Student: This site on an Actinomycetes helix-turn-helix domain-containing protein mixes tryptophans and aliphatic side chains with arginines and aspartates. How does a binder cover the greasy parts while satisfying the charges beside them?

The target: MTSHLYRAVWPILDDSRPRSALVTEASAGLDTMARLDGARLTGTPTWTVAGNRLVCEVPAVPLTDEQVDTSDLADRDAVVLRLASLNWSLRQIAATTGVPHSTVRDIVARHARTSTPERTRAA

The starting 71-residue minibinder: SRFQEAVRLLDKLSNSELKELRDALKEYGIDSFQFHIMLRSIDIEKIKSNRDLIEAIVKKARDIAEEARAQ

The two are predicted to dock like this:
Amino acid sequence: MTSHLYRAVWPILDDSRPRSALVTEASAGLDTMARLDGARLTGTPTWTVAGNRLVCEVPAVPLTDEQVDTSDLADRDAVVLRLASLNWSLRQIAATTGVPHSTVRDIVARHARTSTPERTRAA
Amino acid sequence: SRFQEAVRLLDKLSNSELKELRDALKEYGIDSFQFHIMLRSIDIEKIKSNRDLIEAIVKKARDIAEEARAQ
Repeated sequence: MTSHLYRAVWPILDDSRPRSALVTEASAGLDTMARLDGARLTGTPTWTVAGNRLVCEVPAVPLTDEQVDTSDLADRDAVVLRLASLNWSLRQIAATTGVPHSTVRDIVARHARTSTPERTRAA
Repeated sequence: SRFQEAVRLLDKLSNSELKELRDALKEYGIDSFQFHIMLRSIDIEKIKSNRDLIEAIVKKARDIAEEARAQ
């Protein structure tokens, strides 16, 4: 495995907010985004502000083929469901993520079934 | 990766260009998670200038918002 620096840059979208809040928000999704880029984070992120940009650099290694296969399915479903919860159309989710439209529909439908209460009848 | 190439293109934006992009993303309700997902869909081969990049991102954000309203 060859170690590298995973680098991500955000425009600072709301400069009225404390920078610690921006960092906290960006950190919450960092691992998932790195995995979608084929990287596993192995160290502590370094955060810097350069002008209107928030920059993250963190040690990483490439995902193995096995890790990609397992992570892709879980991360794929999580991304699809999160976009759906943000009211994206299924068409835009499919077009943006590259997941086939029928697969997007199936993921969303399966999640709706799993949100049904586990027991609704008196036993 | 396509995302990393898009990040490199964003690094070239001036502060005023970045502010224009930020204001448009706020208008369409695109948060940082959505923004990162959108960047994966940008056709980098068609981006020949900073203006092209801004227009592509803003168009994508607008399309997402308009289709959300239509469903």

Tutor: We can compare mutants, each made from the best design so far. All structures and binding changes here come from calculation, with no measurement to confirm them.

Student: Take Q34->M/K60->Y. Binder Q34 lies against target L86 and hydrogen-bonds to W88, while K60 hydrogen-bonds to target Q92 and T96.

Tutor: Predicted binding is greatly reduced, and no reliable complex emerges. Losing those hydrogen bonds may be responsible, but the two substitutions cannot be separated.

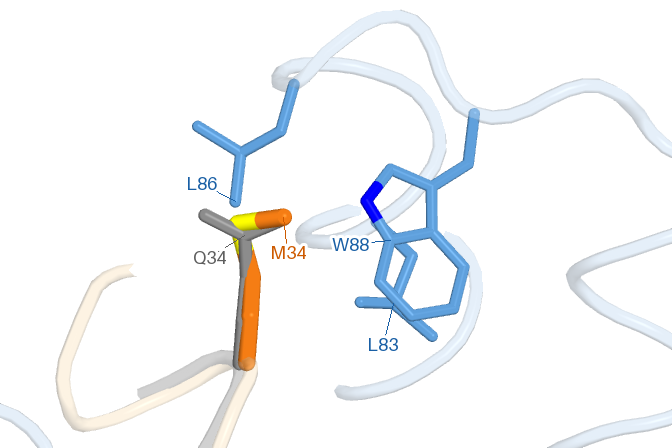
Q34->M near target L83, L86 and W88, with the old side chain gray, the new one orange and target residues blue. Only one of the repeated predictions is pictured each time, with dashes for its possible hydrogen bonds; a bond that most other predictions lack is treated as absent in the text.

Student: What about D11->F/I64->N? D11 forms a salt bridge with target R7, and I64 rests on target W88 and Q92.

Tutor: The calculation strongly disfavors it and cannot place the binder with confidence. Giving up both a charge pair and nonpolar cover for the tryptophan is a plausible cause.

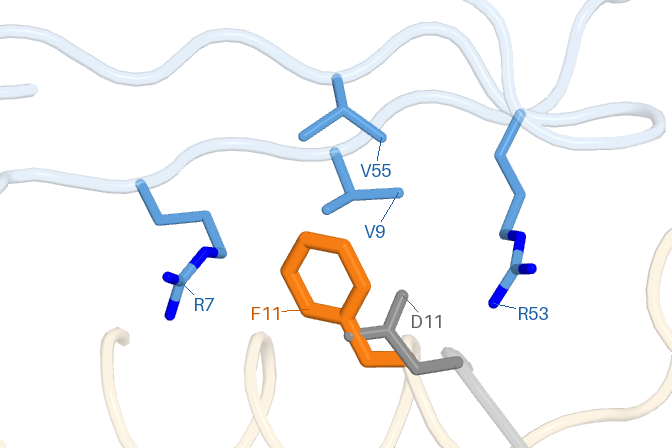
D11->F beside target R7, V9, R53 and V55.

Student: In K26->R/F33->Y, the lysine only grazes target L13 and D14, while the phenylalanine sits against target V79, R82 and L83.

Tutor: Predicted binding falls sharply, leaving no dependable structure. The added hydroxyl may suit that largely nonpolar patch poorly, though the arginine could contribute.

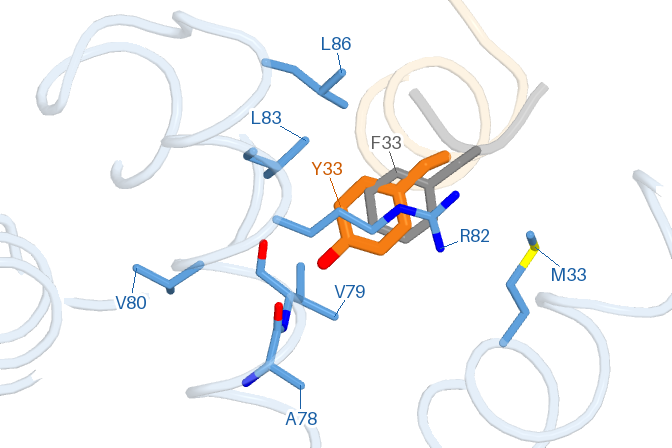
F33->Y laid onto the earlier design's pose, among target M33, V79, R82, L83 and L86.

Student: And L18->M/E67->D? L18, in helix 2, touches target N52 and R53. E67, in helix 4, pairs with target R91 and hydrogen-bonds to S89 and Q92.

Tutor: Predicted binding is greatly improved, and both substitutions carry forward. M18 keeps the leucine's partners and also reaches target P11; D67 retains target R91 and Q92. Helix 1 gains packing on target Y6, R7 and V9, although some hydrogen bonds to target R53 and W10 disappear. Flexible methionine and the shorter acid may together let the binder settle more snugly.

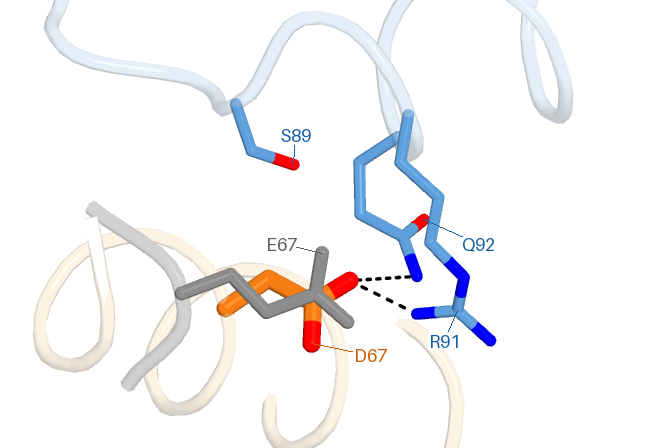
E67->D beside target S89, R91 and Q92.

Student: From there, consider D11->L/A68->K. D11 still pairs with target R7, and A68 hardly reaches target N87.

Tutor: This mutant is heavily disfavored by the calculation. L11 meets target V9 and K68 lies on target N87 and W88, but the salt bridge goes, as does binder Q34's hydrogen bond to W88. The new packing probably cannot repay those polar losses.

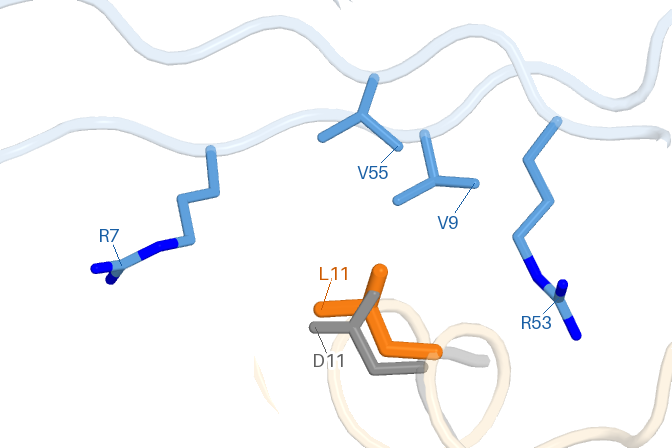
D11->L near target R7, V9, R53 and V55.

Student: What happens with M18->F/F33->D? M18 touches target P11, N52 and R53; F33 contacts target M33, V79, R82, L83 and L86.

Tutor: Predicted binding is essentially unchanged, so neither is kept. F18 adds target V9, and D33 trades the ring's packing for a salt bridge with target R82. That charge pair may compensate, or a gain at one position may mask a loss at the other.

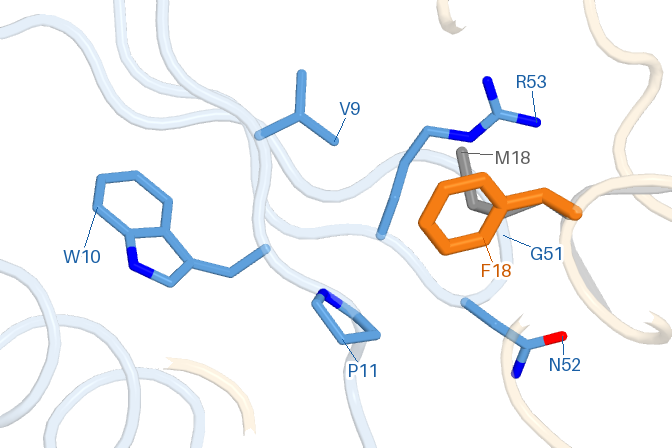
M18->F beside target V9, P11, N52 and R53.

Student: M18->Y/D67->E changes the same methionine, plus the aspartate that holds target R91 and Q92.

Tutor: Here predicted binding is reduced. Y18 keeps the methionine's partners and E67 regains target S89, but the binder loses L10's contact with target V9 and backbone hydrogen bonds to target N52 and R53. The larger side chains may nudge it out of position.

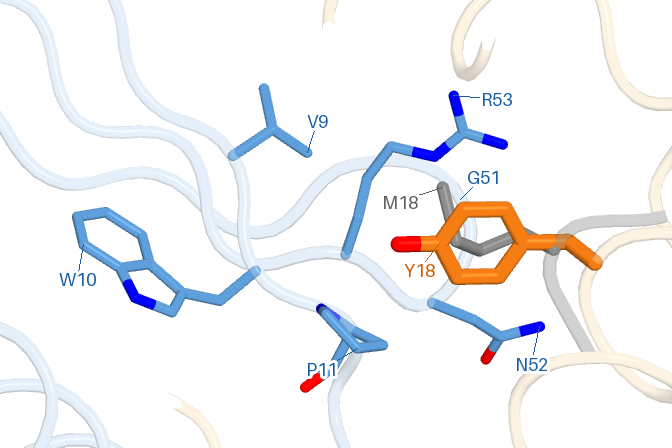
M18->Y beside target V9, P11, N52 and R53.

Student: How does S32->W/Q34->Y fare in helix 3? S32 touches target W10 and makes a backbone hydrogen bond to it; Q34 hydrogen-bonds to target W88.

Tutor: It is strongly disfavored by the calculation. W32 reaches target E25, A26 and G29, while Y34 stays against target L86 and W88 without the hydrogen bond. Helix 2 also loses contacts with target P11 and L13. The missing bond or the combined bulk may outweigh the added surface.

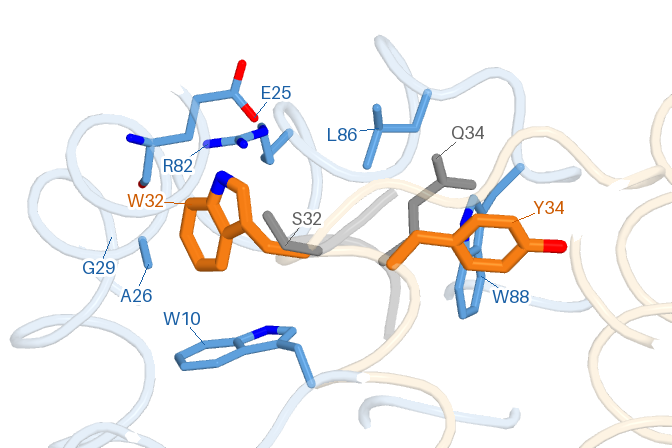
S32->W/Q34->Y with target W10, E25, A26, L86 and W88.

Student: What of K26->M/D67->S? K26 now leans on target L13, and D67 pairs with target R91.

Tutor: The calculation disfavors it. M26 still touches target L13, but S67 only brushes target S89 and Q92. Losing the acid's salt bridge and hydrogen bond seems the likeliest explanation.

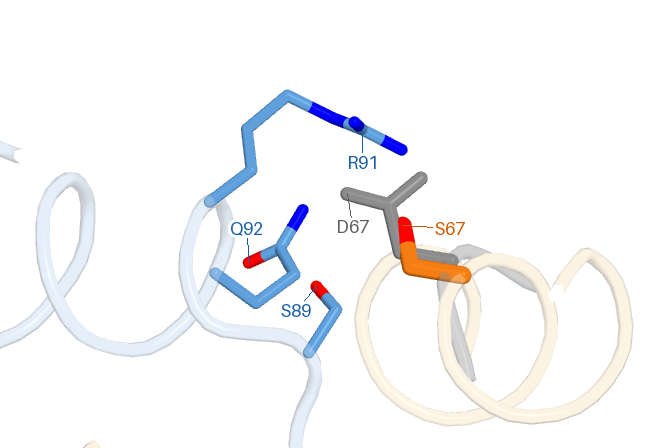
D67->S near target S89, R91 and Q92.

Student: In R22->M/F33->S, the arginine runs along target P11, I12 and L13 and pairs with D15. The phenylalanine covers the patch around target V79 and L83.

Tutor: Predicted binding is much reduced, and the binder's placement becomes uncertain. Methionine cannot replace the charge, nor serine the ring's surface, so both may cost something.

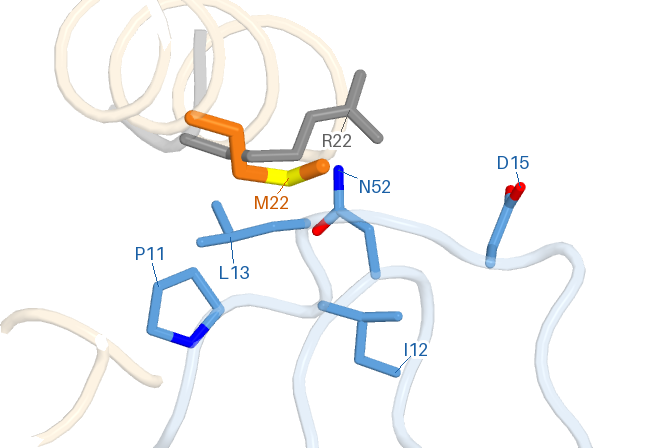
R22->M beside target P11, I12, L13 and D15.

Student: And S1->N/I37->Q? S1 scarcely meets target D37, whereas I37 nestles among target M33, V79, W88 and T96.

Tutor: The calculation gives a large drop in binding and no trustworthy arrangement. A polar amide in the isoleucine's mostly greasy surroundings is the natural suspect, though its effect is not isolated.

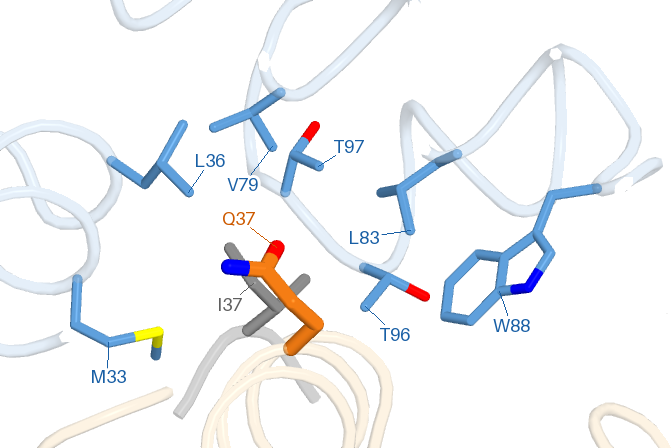
I37->Q among target M33, V79, L83, W88 and T96.

Student: Consider S32->Y/M38->I. S32 sits on target W10, and M38 on target W88.

Tutor: Predicted binding is improved, making this the best design so far, with both substitutions retained. Y32 keeps target W10, spreads across L13, L22, E25, A26 and L54, and hydrogen-bonds to the target L13 backbone. I38 makes only glancing contact. Tyrosine plausibly fills space that serine leaves empty, although I38 may help indirectly.

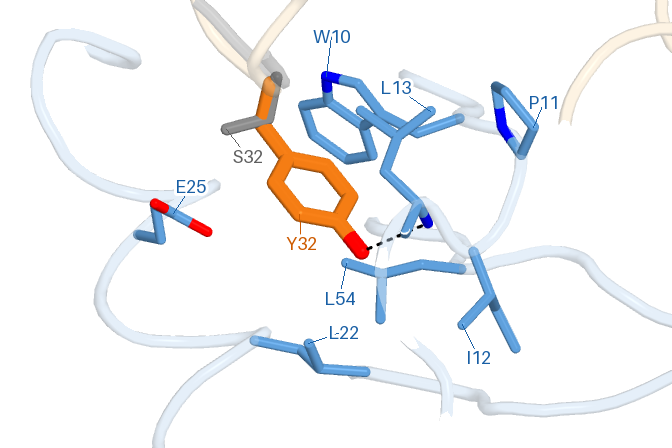
S32->Y among target W10, L13, L22, E25 and L54.

Student: Y32->F/F33->N removes that tyrosine's hydroxyl and replaces the ring lying on target M33, V79, R82 and L83.

Tutor: That pair is strongly disfavored by the calculation. F32 keeps most of the packing but loses target L54 and the bond to target L13. N33 leaves the ring's partners for target L86 and the G29 backbone. Unlike aspartate, it forms no salt bridge that might compensate, but either substitution could account for the drop.

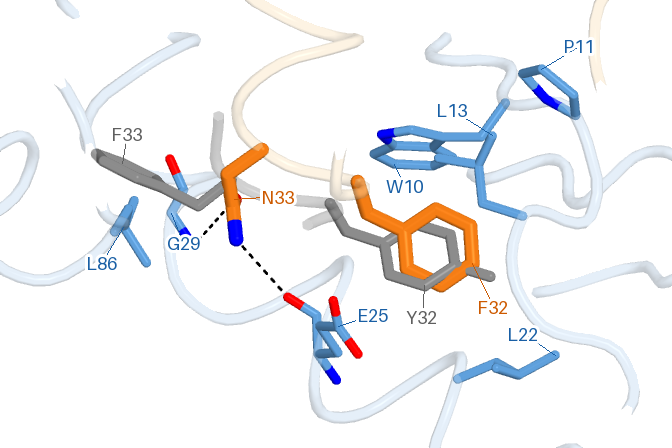
Y32->F/F33->N with target W10, L13, L22, E25, G29 and L86.

Student: What about I30->V/F35->I? I30, in a loop, skims target L13, and F35 lies against target W10 and P11.

Tutor: Predicted binding is severely reduced, with no convincing complex. Branched isoleucine may be a poor substitute for a flat ring against tryptophan and proline; the valine could also disturb the binder's loop.

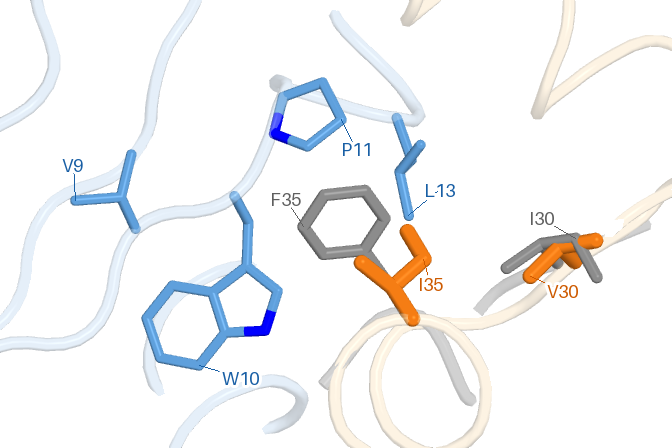
I30->V/F35->I laid onto the earlier design's pose, near target V9, W10, P11 and L13.

Student: L10->K/F33->N alters the leucine touching target V9, along with the ring on the target's V79 patch.

Tutor: The calculation heavily disfavors it and leaves the docking unresolved. Both mutants containing N33 fare badly, which casts suspicion on asparagine, though a charge beside target V9 may hurt too.

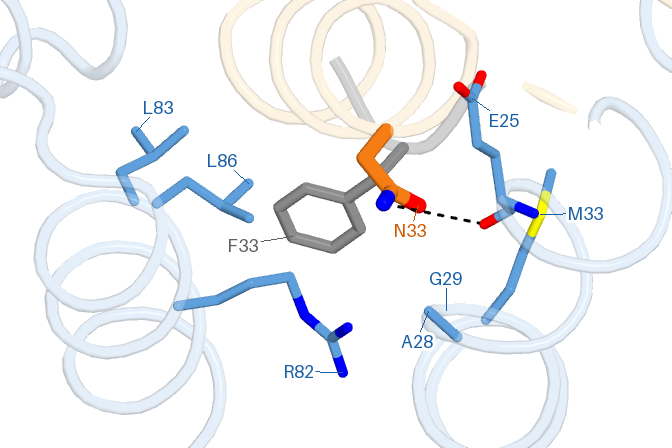
F33->N near target G29, M33, R82, L83 and L86.

Student: And Q4->R/E55->K? Q4 hydrogen-bonds to the backbone of target R7, while E55 has no lasting contact with the target.

Tutor: Predicted binding stays about level, and neither is adopted. R4 just grazes target H4, and K55 remains off the interface. Gains elsewhere, including a salt bridge from binder R40 to target D37, may offset the lost hydrogen bonding.

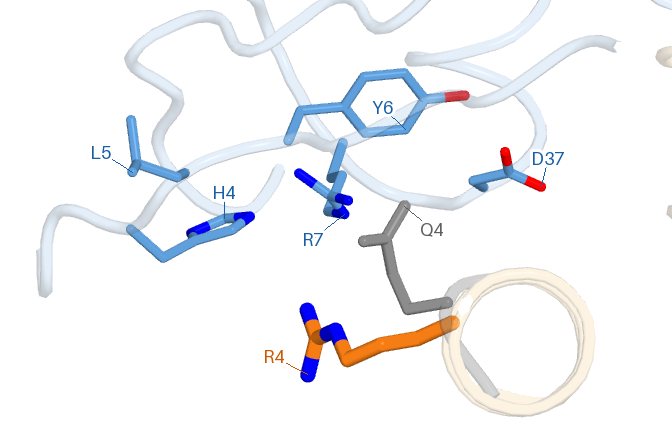
Q4->R near target H4, Y6, R7 and D37.

Student: In S14->N/H36->I, the serine lightly touches target R53, and the histidine rests on target M33.

Tutor: The calculation shows no real preference, so the best design so far stands. N14 remains peripheral, and I36 touches target W10 as well as M33. Small losses, such as binder Y32's contact with target L54, may balance that gain.

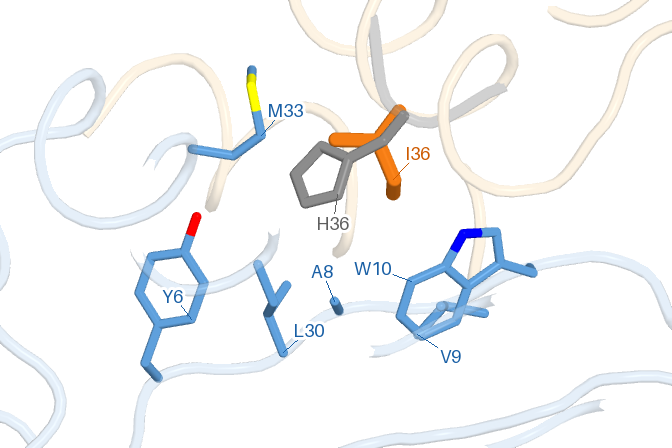
H36->I among target Y6, W10, L30 and M33.

Student: Which design ranks highest overall?

Tutor: The one carrying L18->M/S32->Y/M38->I/E67->D. Its predicted binding is greatly improved over the start, and its interface is modelled with confidence.

Its sequence: SRFQEAVRLLDKLSNSEMKELRDALKEYGIDYFQFHIILRSIDIEKIKSNRDLIEAIVKKARDIAEDARAQ

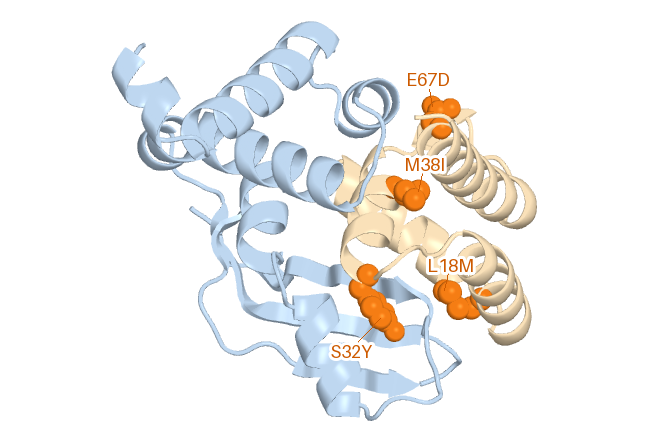
The whole final complex, with the target pale blue, the binder pale orange and side chains that differ from the start as orange spheres.

Student: What does this target want from a binder?

Tutor: The predictions favor an aromatic and aliphatic center on helix 3: Y32 between target W10, L13 and L22, F35 on target W10 and P11, and F33 and I37 around target M33 and L83. Flanking it, they favor nonpolar L10 on target V9, M18 reaching target P11, and I64 on target W88. They also favor matched polar partners: binder D11 with target R7, R22 with target D15, Q34 with target W88, K60 with target Q92, and D67 with target R91.

Mutants that strip those polar pairings, or put neutral polar side chains at binder positions 33, 37 or 64, are disfavored. Aspartate at 33 is tolerated alongside F18, perhaps because it finds target R82, and positions 4, 14, 36 and 55 accept the substitutions tried. Since the substitutions all come in pairs, each single-position preference is an inference. Overall, the predictions favor added packing that leaves the key salt bridges and Q34's hydrogen bond intact.